The target was an ASCH domain-containing protein from Roseateles.

Target sequence: MRTLSIRQPWAWLIAQGHKTIENRDWSTGYRGEFLIHAGAGIVQRDYREIAAHLDAELGILVPPFTDLDRVPRGGIVGVATLTGIVTESDDPFFQGPFGWKLANATPLHFIAAKGQLGWFDHPRPAALKEAA

Starting minibinder sequence: MDERKEELKRQLKENKRKSVRLITKYFDEAAKTKDEEKAEEQEKEFEKKYAELQKEKEKIKEELEQ

Folding the sequences together gives this model.
């Protein structure tokens, strides 16, 4: 199943449906479901500052950095659907140049996995239904 | 008059968008920056730009309350 690595807390924001656009400097013809992989590369100071700013600007309450049950790192944390790509948007999370529009985001139980740059494959989690 | 209020609401939305974009950009850069001097420069630039956006936001809010 296609998988994309995203740093916390941004991966949590996507899985919860708070962030419905992902920014990349590359585009893709793929549309459909993909697994959200939470990368390992954020330190507690930066995470805490991001959380404070998101609360101040958007009223979004991000779980504490040490809450590894809700914001784990280094594995699969959710699923979303890539529905479209835009180069302009009023969405607060849009930076560009390519905004990947996301829908139907759902958190999943954590599955430890190594991340990679770009698209990579991971086995379809058993918690997901097969396409009808 | 409703036109002015709707314009101010649009400006407030744009300010919020710019603020969240600045936050996202800075912290993505901070995670990749290992040079201490570069990291300090990036933090000062972020703080300056964020303060400017906050001043703009307060001005828009004041006009909306008239």
């Amino acid at each position: 199943m296609r998988t994309l690595s995203i740093r916390q807390p941004w991966a949590w924001l996507i899985a919860q449906g708070h962030k419905t656009i992902e920014n990349r400097d590359w585009s893709t013809g793929y549309r459909g479901e993909f697994l959200i992989h939470a990368g390992a590369g954020i330190v507690q100071r930066d995470y805490r500052e991001i959380a404070a700013h998101l609360d101040a600007e958007l009223g979004i309450l991000v779980p504490p950095f040490t809450d590894l049950d809700r914001v784990p790192r280094g594995g699969i944390v959710g699923v979303a659907t890539l529905t479209g790509i835009v180069t302009e948007s009023d969405d607060p999370f849009f930076q560009g140049p390519f905004g990947w529009k996301l829908a139907n985001a759902t958190p999943l139980h954590f599955i430890a996995a190594k991340g990679q740059l770009g698209w990579f494959d991971h086995p379809r989690p058993a918690a997901l239904k097969e396409a009808a | 008059m409703d036109e002015r209020k709707e314009e101010l609401k649009r400006q407030l939305k744009e300010n919020k968008r710019k603020s969240v974009r600045l936050i996202t950009k800075y912290f993505d850069e901070a995670a990749k920056t290992k040079d201490e001097e570069k990291a300090e420069e990036q933090e000062k630039e972020f703080e300056k730009k964020y303060a400017e956006l906050q001043k703009e936001k307060e001005k828009i809010k004041e006009e909306l309350e008239q």

All structures and binding outcomes described here were computed from models of the binder with its target, and none was measured.

The first design introduced E43M and K57L into the starting binder, the initial reference, and ranked far worse. On the binder's second helix, E43 had formed a salt bridge with target R45, and K57 another with target E57. Methionine and leucine carry no charge to sustain these pairs, which may explain why the model could no longer place the binder reliably.

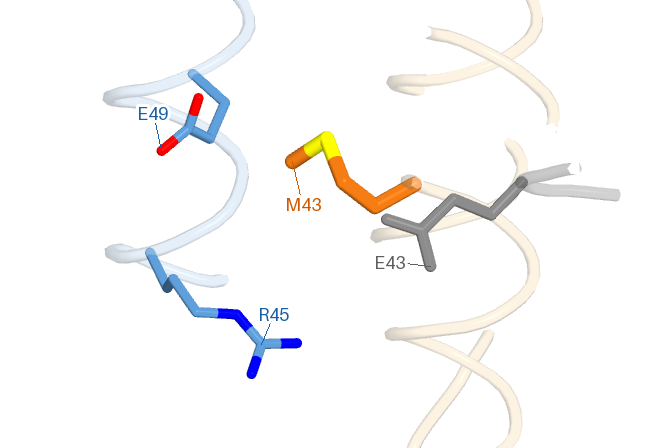
Binder mutation E43M near target R45 and E49, with the old side chain in gray, the new one in orange and target residues in blue. Throughout, dashed lines are the polar contacts of just the one model drawn; the description keeps to bonds found in a majority of the models.

With A31G and E43D, the design scored below the reference, and its placement was uncertain. Binder A31, on the first helix, had only grazed target R7. Glycine tends to destabilize helices, while aspartate keeps the charge of E43 but has less reach toward target R45. Either could have contributed.

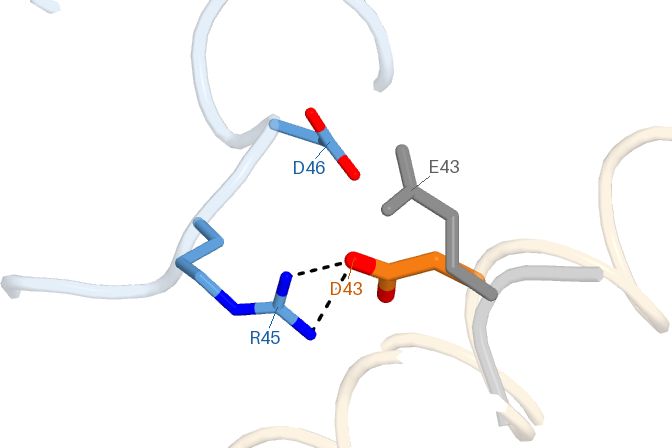
Binder mutation E43D with target R45 and D46.

Combining I23V, F46I and K57L lowered predicted affinity sharply. Binder I23 and F46, on opposite helices, had both rested against target H53. Smaller side chains may have loosened that packing while leucine removed the salt bridge to target E57, although no dependable complex emerged to confirm this.

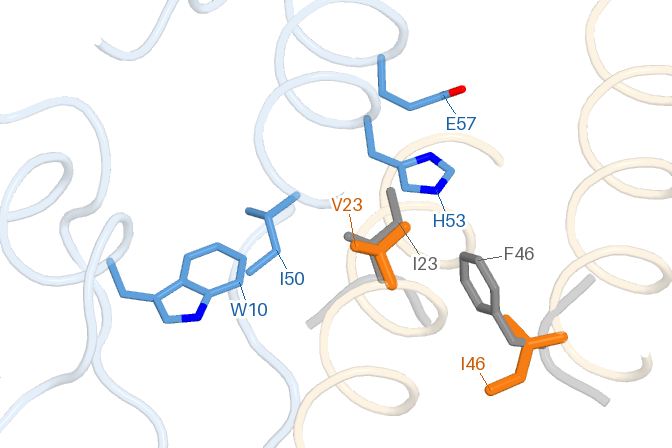
Binder mutations I23V and F46I with target W10, I50, H53 and E57.

V20F alone was predicted to weaken binding greatly. Binder V20 had sat on the first helix against target E57, L58, P92 and F93, where a target helix meets a loop. The variant had no well-defined binding position, suggesting that this largely nonpolar site could not accommodate an aromatic ring.

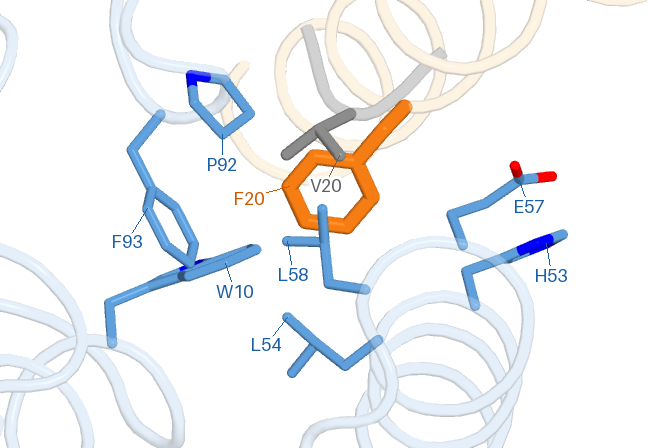
Binder mutation V20F among target W10, H53, L54, E57, L58, P92 and F93.

The pair V20A and A30Y also ranked far worse and could not be docked with confidence. Alanine would fill less of the site that valine had occupied, and tyrosine added bulk where binder A30 had just brushed target D46. Together with V20F, this was consistent with a narrow size preference at position 20, though A30Y could also have been responsible.

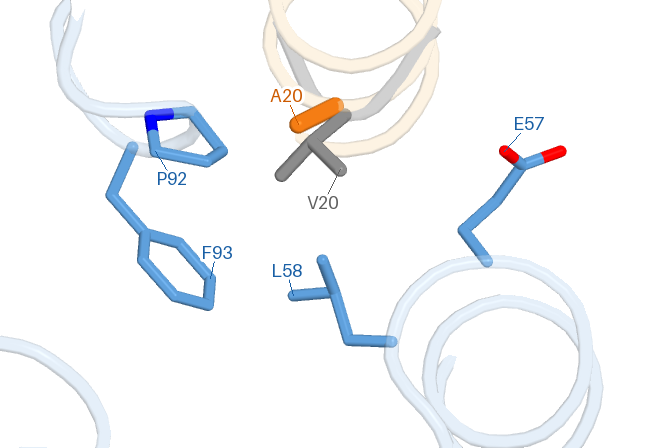
Binder mutation V20A, overlaid on the reference pose, with target E57, L58, P92 and F93.

A design carrying S19D, R21Q and K57T scored far below the reference, with an unresolved binding mode. Binder S19 and K57 had both contacted target E57, so the mutations put a negative charge beside that glutamate and removed its positive partner. Glutamine also shortened binder R21, which had lain against target F94 and hydrogen-bonded to its backbone.

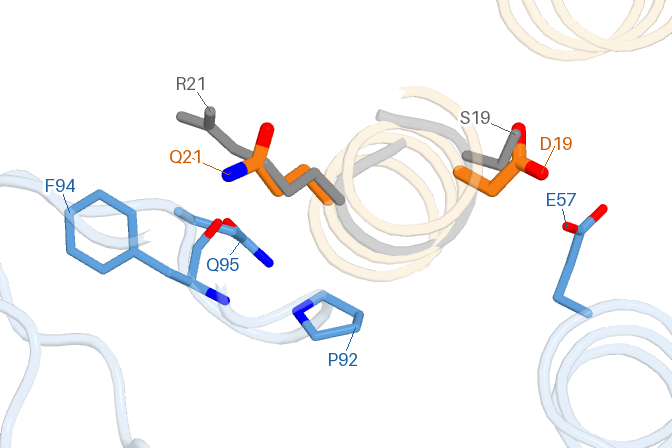
Binder mutations R21Q and S19D, overlaid on the reference pose, with target E57, P92, F94 and Q95.

Predicted affinity fell steeply with R21V, T24A and Y50D. Binder R21 and T24 had engaged the target loop at F94 and Q95, while binder Y50 had packed against target H53 and E57 and hydrogen-bonded to the latter. Trimming these side chains plausibly weakened the hold on both loop and helix, and the model found no trustworthy arrangement.

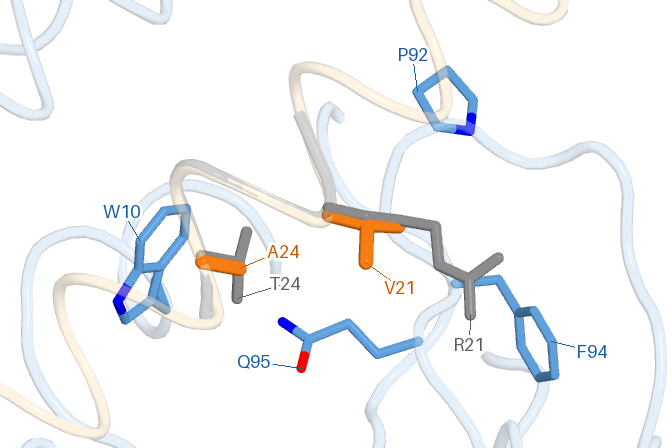
Binder mutations R21V and T24A, overlaid on the reference pose, with target W10, P92, F94 and Q95.

The design with F27M, A31E and F46Q ranked worse. Binder F27 had covered target D46, E49, I50 and H53, and binder F46 had also met H53. Losing these flat rings may have cost more than a glutamate near target R7 could return, but the complex was too uncertain to tell.

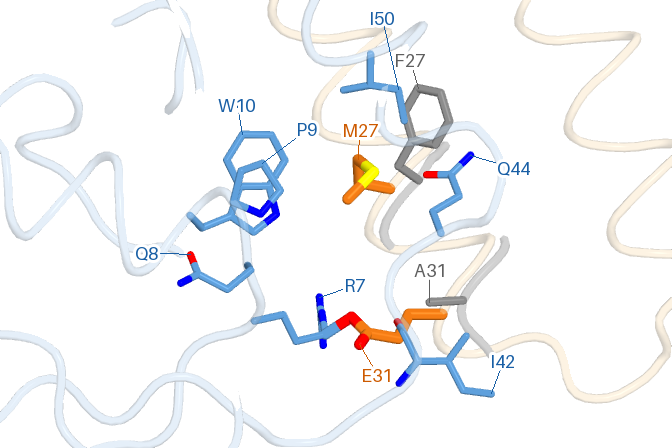
Binder mutations F27M and A31E with target R7, Q8, P9, W10, I42, Q44 and I50.

K25R and A30K together were predicted to bind much more tightly, and this design became the reference. On the first helix, R25 packed against target Q95, which lysine had scarcely reached. Binder K30 extended to target D46, packing against it and forming a salt bridge. These gains apparently outweighed the loss of the bridge from binder E43 to target R45 and of the packing of binder F27 and F46 on target H53. Neither mutation was tested alone.

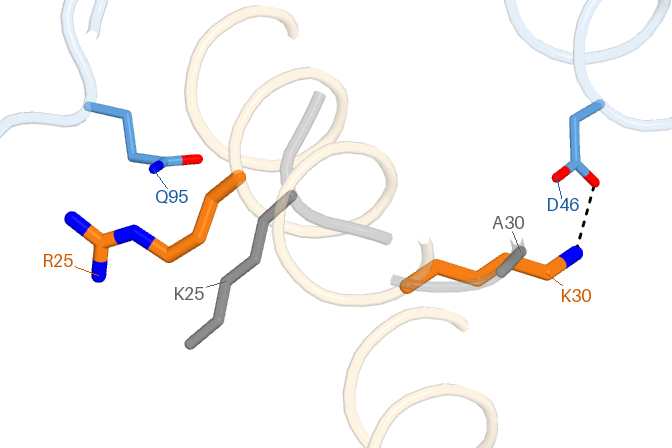
Binder mutations A30K and K25R with target D46 and Q95.

Adding R17K and S19E gave a design that scored far below the new reference and lacked a reliable pose. Binder R17 had lain against target D90 and P92, and lysine preserved its charge. Glutamate at binder position 19 faced target E57, making repulsion a plausible cause, as with S19D, although neither acidic mutation was isolated.

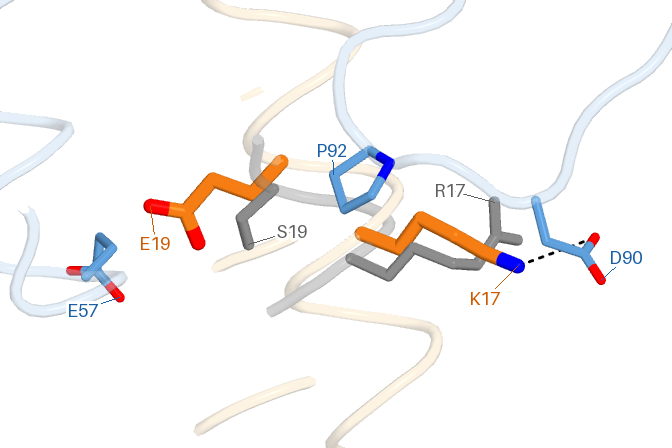
Binder mutations R17K and S19E with target E57, D90 and P92.

On its own, K57V was predicted to weaken binding. The binder's lysine had paired with target E57, whereas valine made no lasting contact with the target. This supported a role for the salt bridge and fitted the earlier designs that had placed leucine or threonine there.

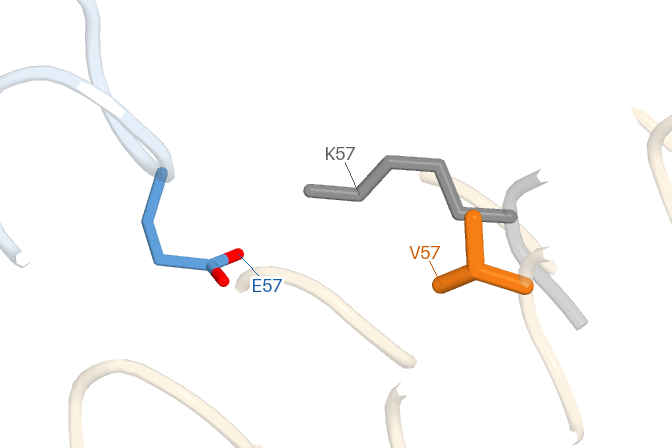
Binder mutation K57V with target E57.

The combination R17I, R21D and R25K ranked far worse. Binder I17 kept contact with target P92 but lost D90, and binder K25 still packed against target Q95. The greatest change was at binder position 21, where arginine had hydrogen-bonded to the backbone of target S89 and F94, and through its own backbone to P92. Aspartate only skimmed the loop, probably because its short, acidic side chain cannot donate hydrogen bonds to backbone carbonyls.

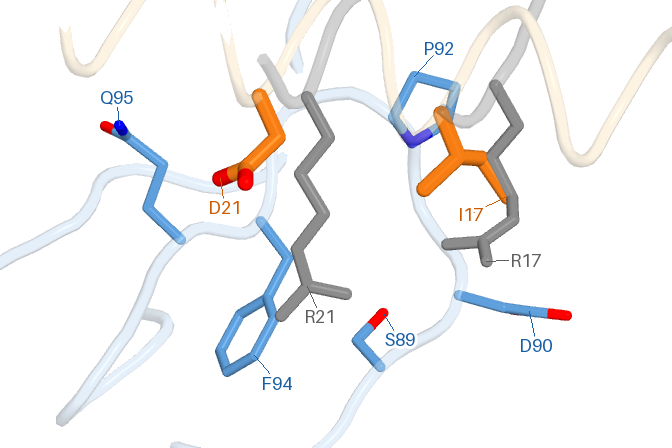
Binder mutations R21D and R17I with target S89, D90, P92, F94 and Q95.

Predicted affinity rose with T24M, which was carried into the reference. Binder T24 had made only glancing contacts with target W10, N23, P92, F93 and Q95. Methionine packed against W10, F93 and Q95, and binder R21 gained a backbone hydrogen bond to target Q95. The longer, flexible, nonpolar side chain appeared to fill an aromatic-lined space that threonine had left open.

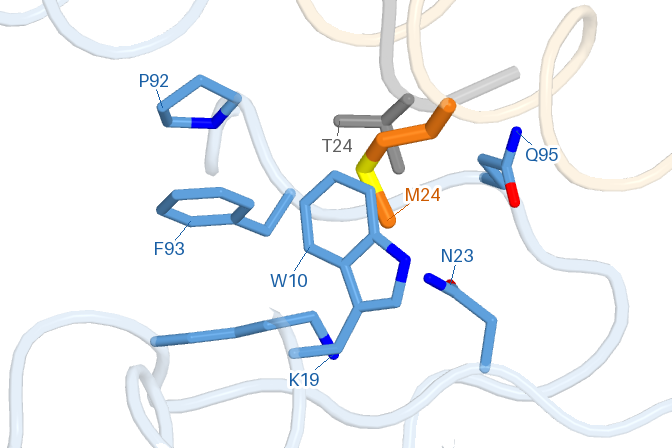
Binder mutation T24M among target W10, K19, N23, P92, F93 and Q95.

The K16H design was predicted to bind far more weakly. Binder K16, on the first helix, had been in marginal contact with target E57, while histidine hydrogen-bonded to it and packed against target E57 and P92. These added contacts did not explain the outcome, though losing a positive charge near an acidic residue may have mattered.

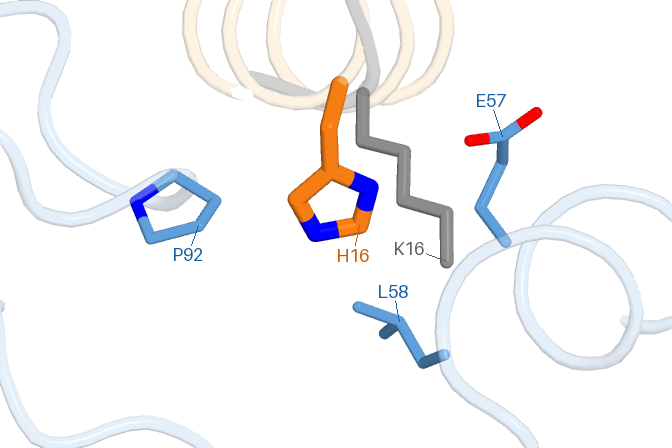
Binder mutation K16H with target E57, L58 and P92.

S19L with K30F scored far below the reference. Binder L19 packed on target E57, as serine had, but binder F30 lost the salt bridge and packing with target D46 and made only faint contact with it and R45. The mutation also removed a positive charge from beside target R45, and binder E43 regained its bridge to that arginine. Neither change compensated, which suggested that the pairing with D46 was valuable, although S19L may have shared the cost.

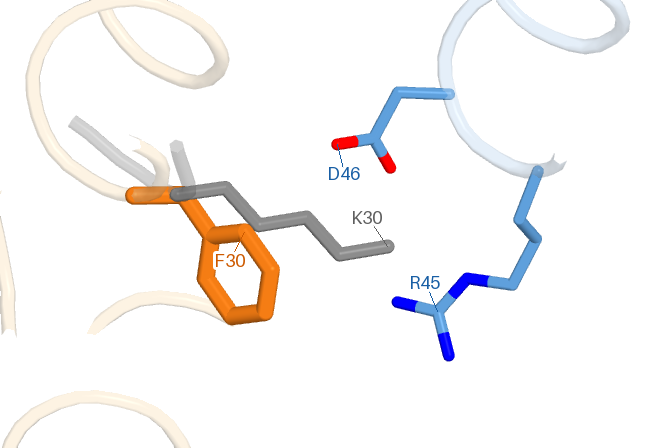
Binder mutation K30F with target R45 and D46.

The design with M1S, R17K and I60L ranked better and became the reference. Binder positions 1 and 60 had no persistent target contact before or after mutation. Binder K17 gave up arginine's packing on target P92 but stayed against D90 and formed a salt bridge with it, while binder K16 came to pack on target L58. The new bridge was a plausible contributor, though not isolated. The result also pointed to S19E as the likelier liability in the earlier design containing R17K.

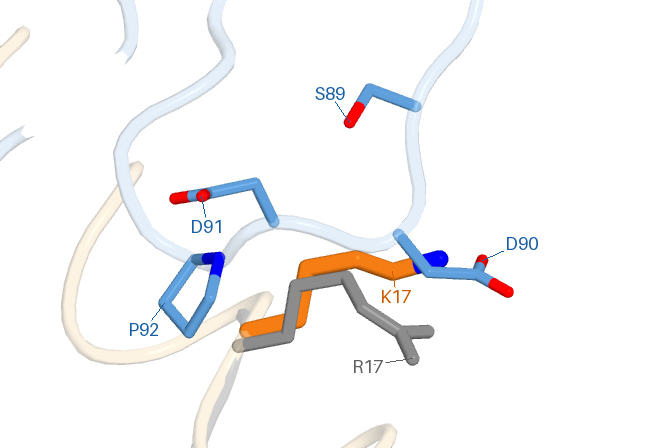
Binder mutation R17K with target S89, D90, D91 and P92.

This last design was the best overall. It carried M1S, R17K, T24M, K25R, A30K and I60L, ranked far better than the starting binder and had a confidently modelled interface.

Final minibinder sequence: SDERKEELKRQLKENKKKSVRLIMRYFDEKAKTKDEEKAEEQEKEFEKKYAELQKEKEKLKEELEQ

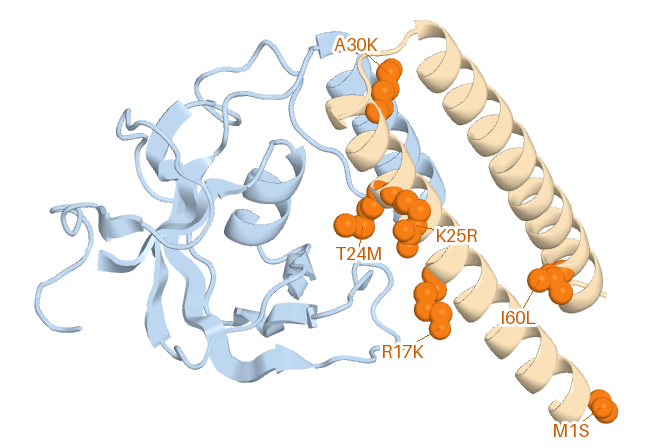
The final complex, with the target in pale blue, the binder in pale orange and side chains that differ from the start as orange spheres.

Overall, the predictions favored a first binder helix with closely fitted nonpolar side chains: valine at 20 against target L58, P92 and F93, and methionine at 24 against target W10, F93 and Q95. Binder I23, F27 and Y50 covered the target helix around H53, and binder R21 supplied a long hydrogen-bond donor to the backbone of the loop from S89 to Q95. Complementary charges surrounded this core, with binder K17, K30 and K57 paired with target D90, D46 and E57, respectively, and binder D28 with target R7.

The clearest things to avoid, each predicted from a single mutation, were phenylalanine at binder position 20, histidine at 16 and loss of the lysine at 57. Combined mutations argued less directly against alanine at 20, acidic residues at 19, shorter side chains at 21, aromatic rings at 30 and loss of the rings at 27 and 50.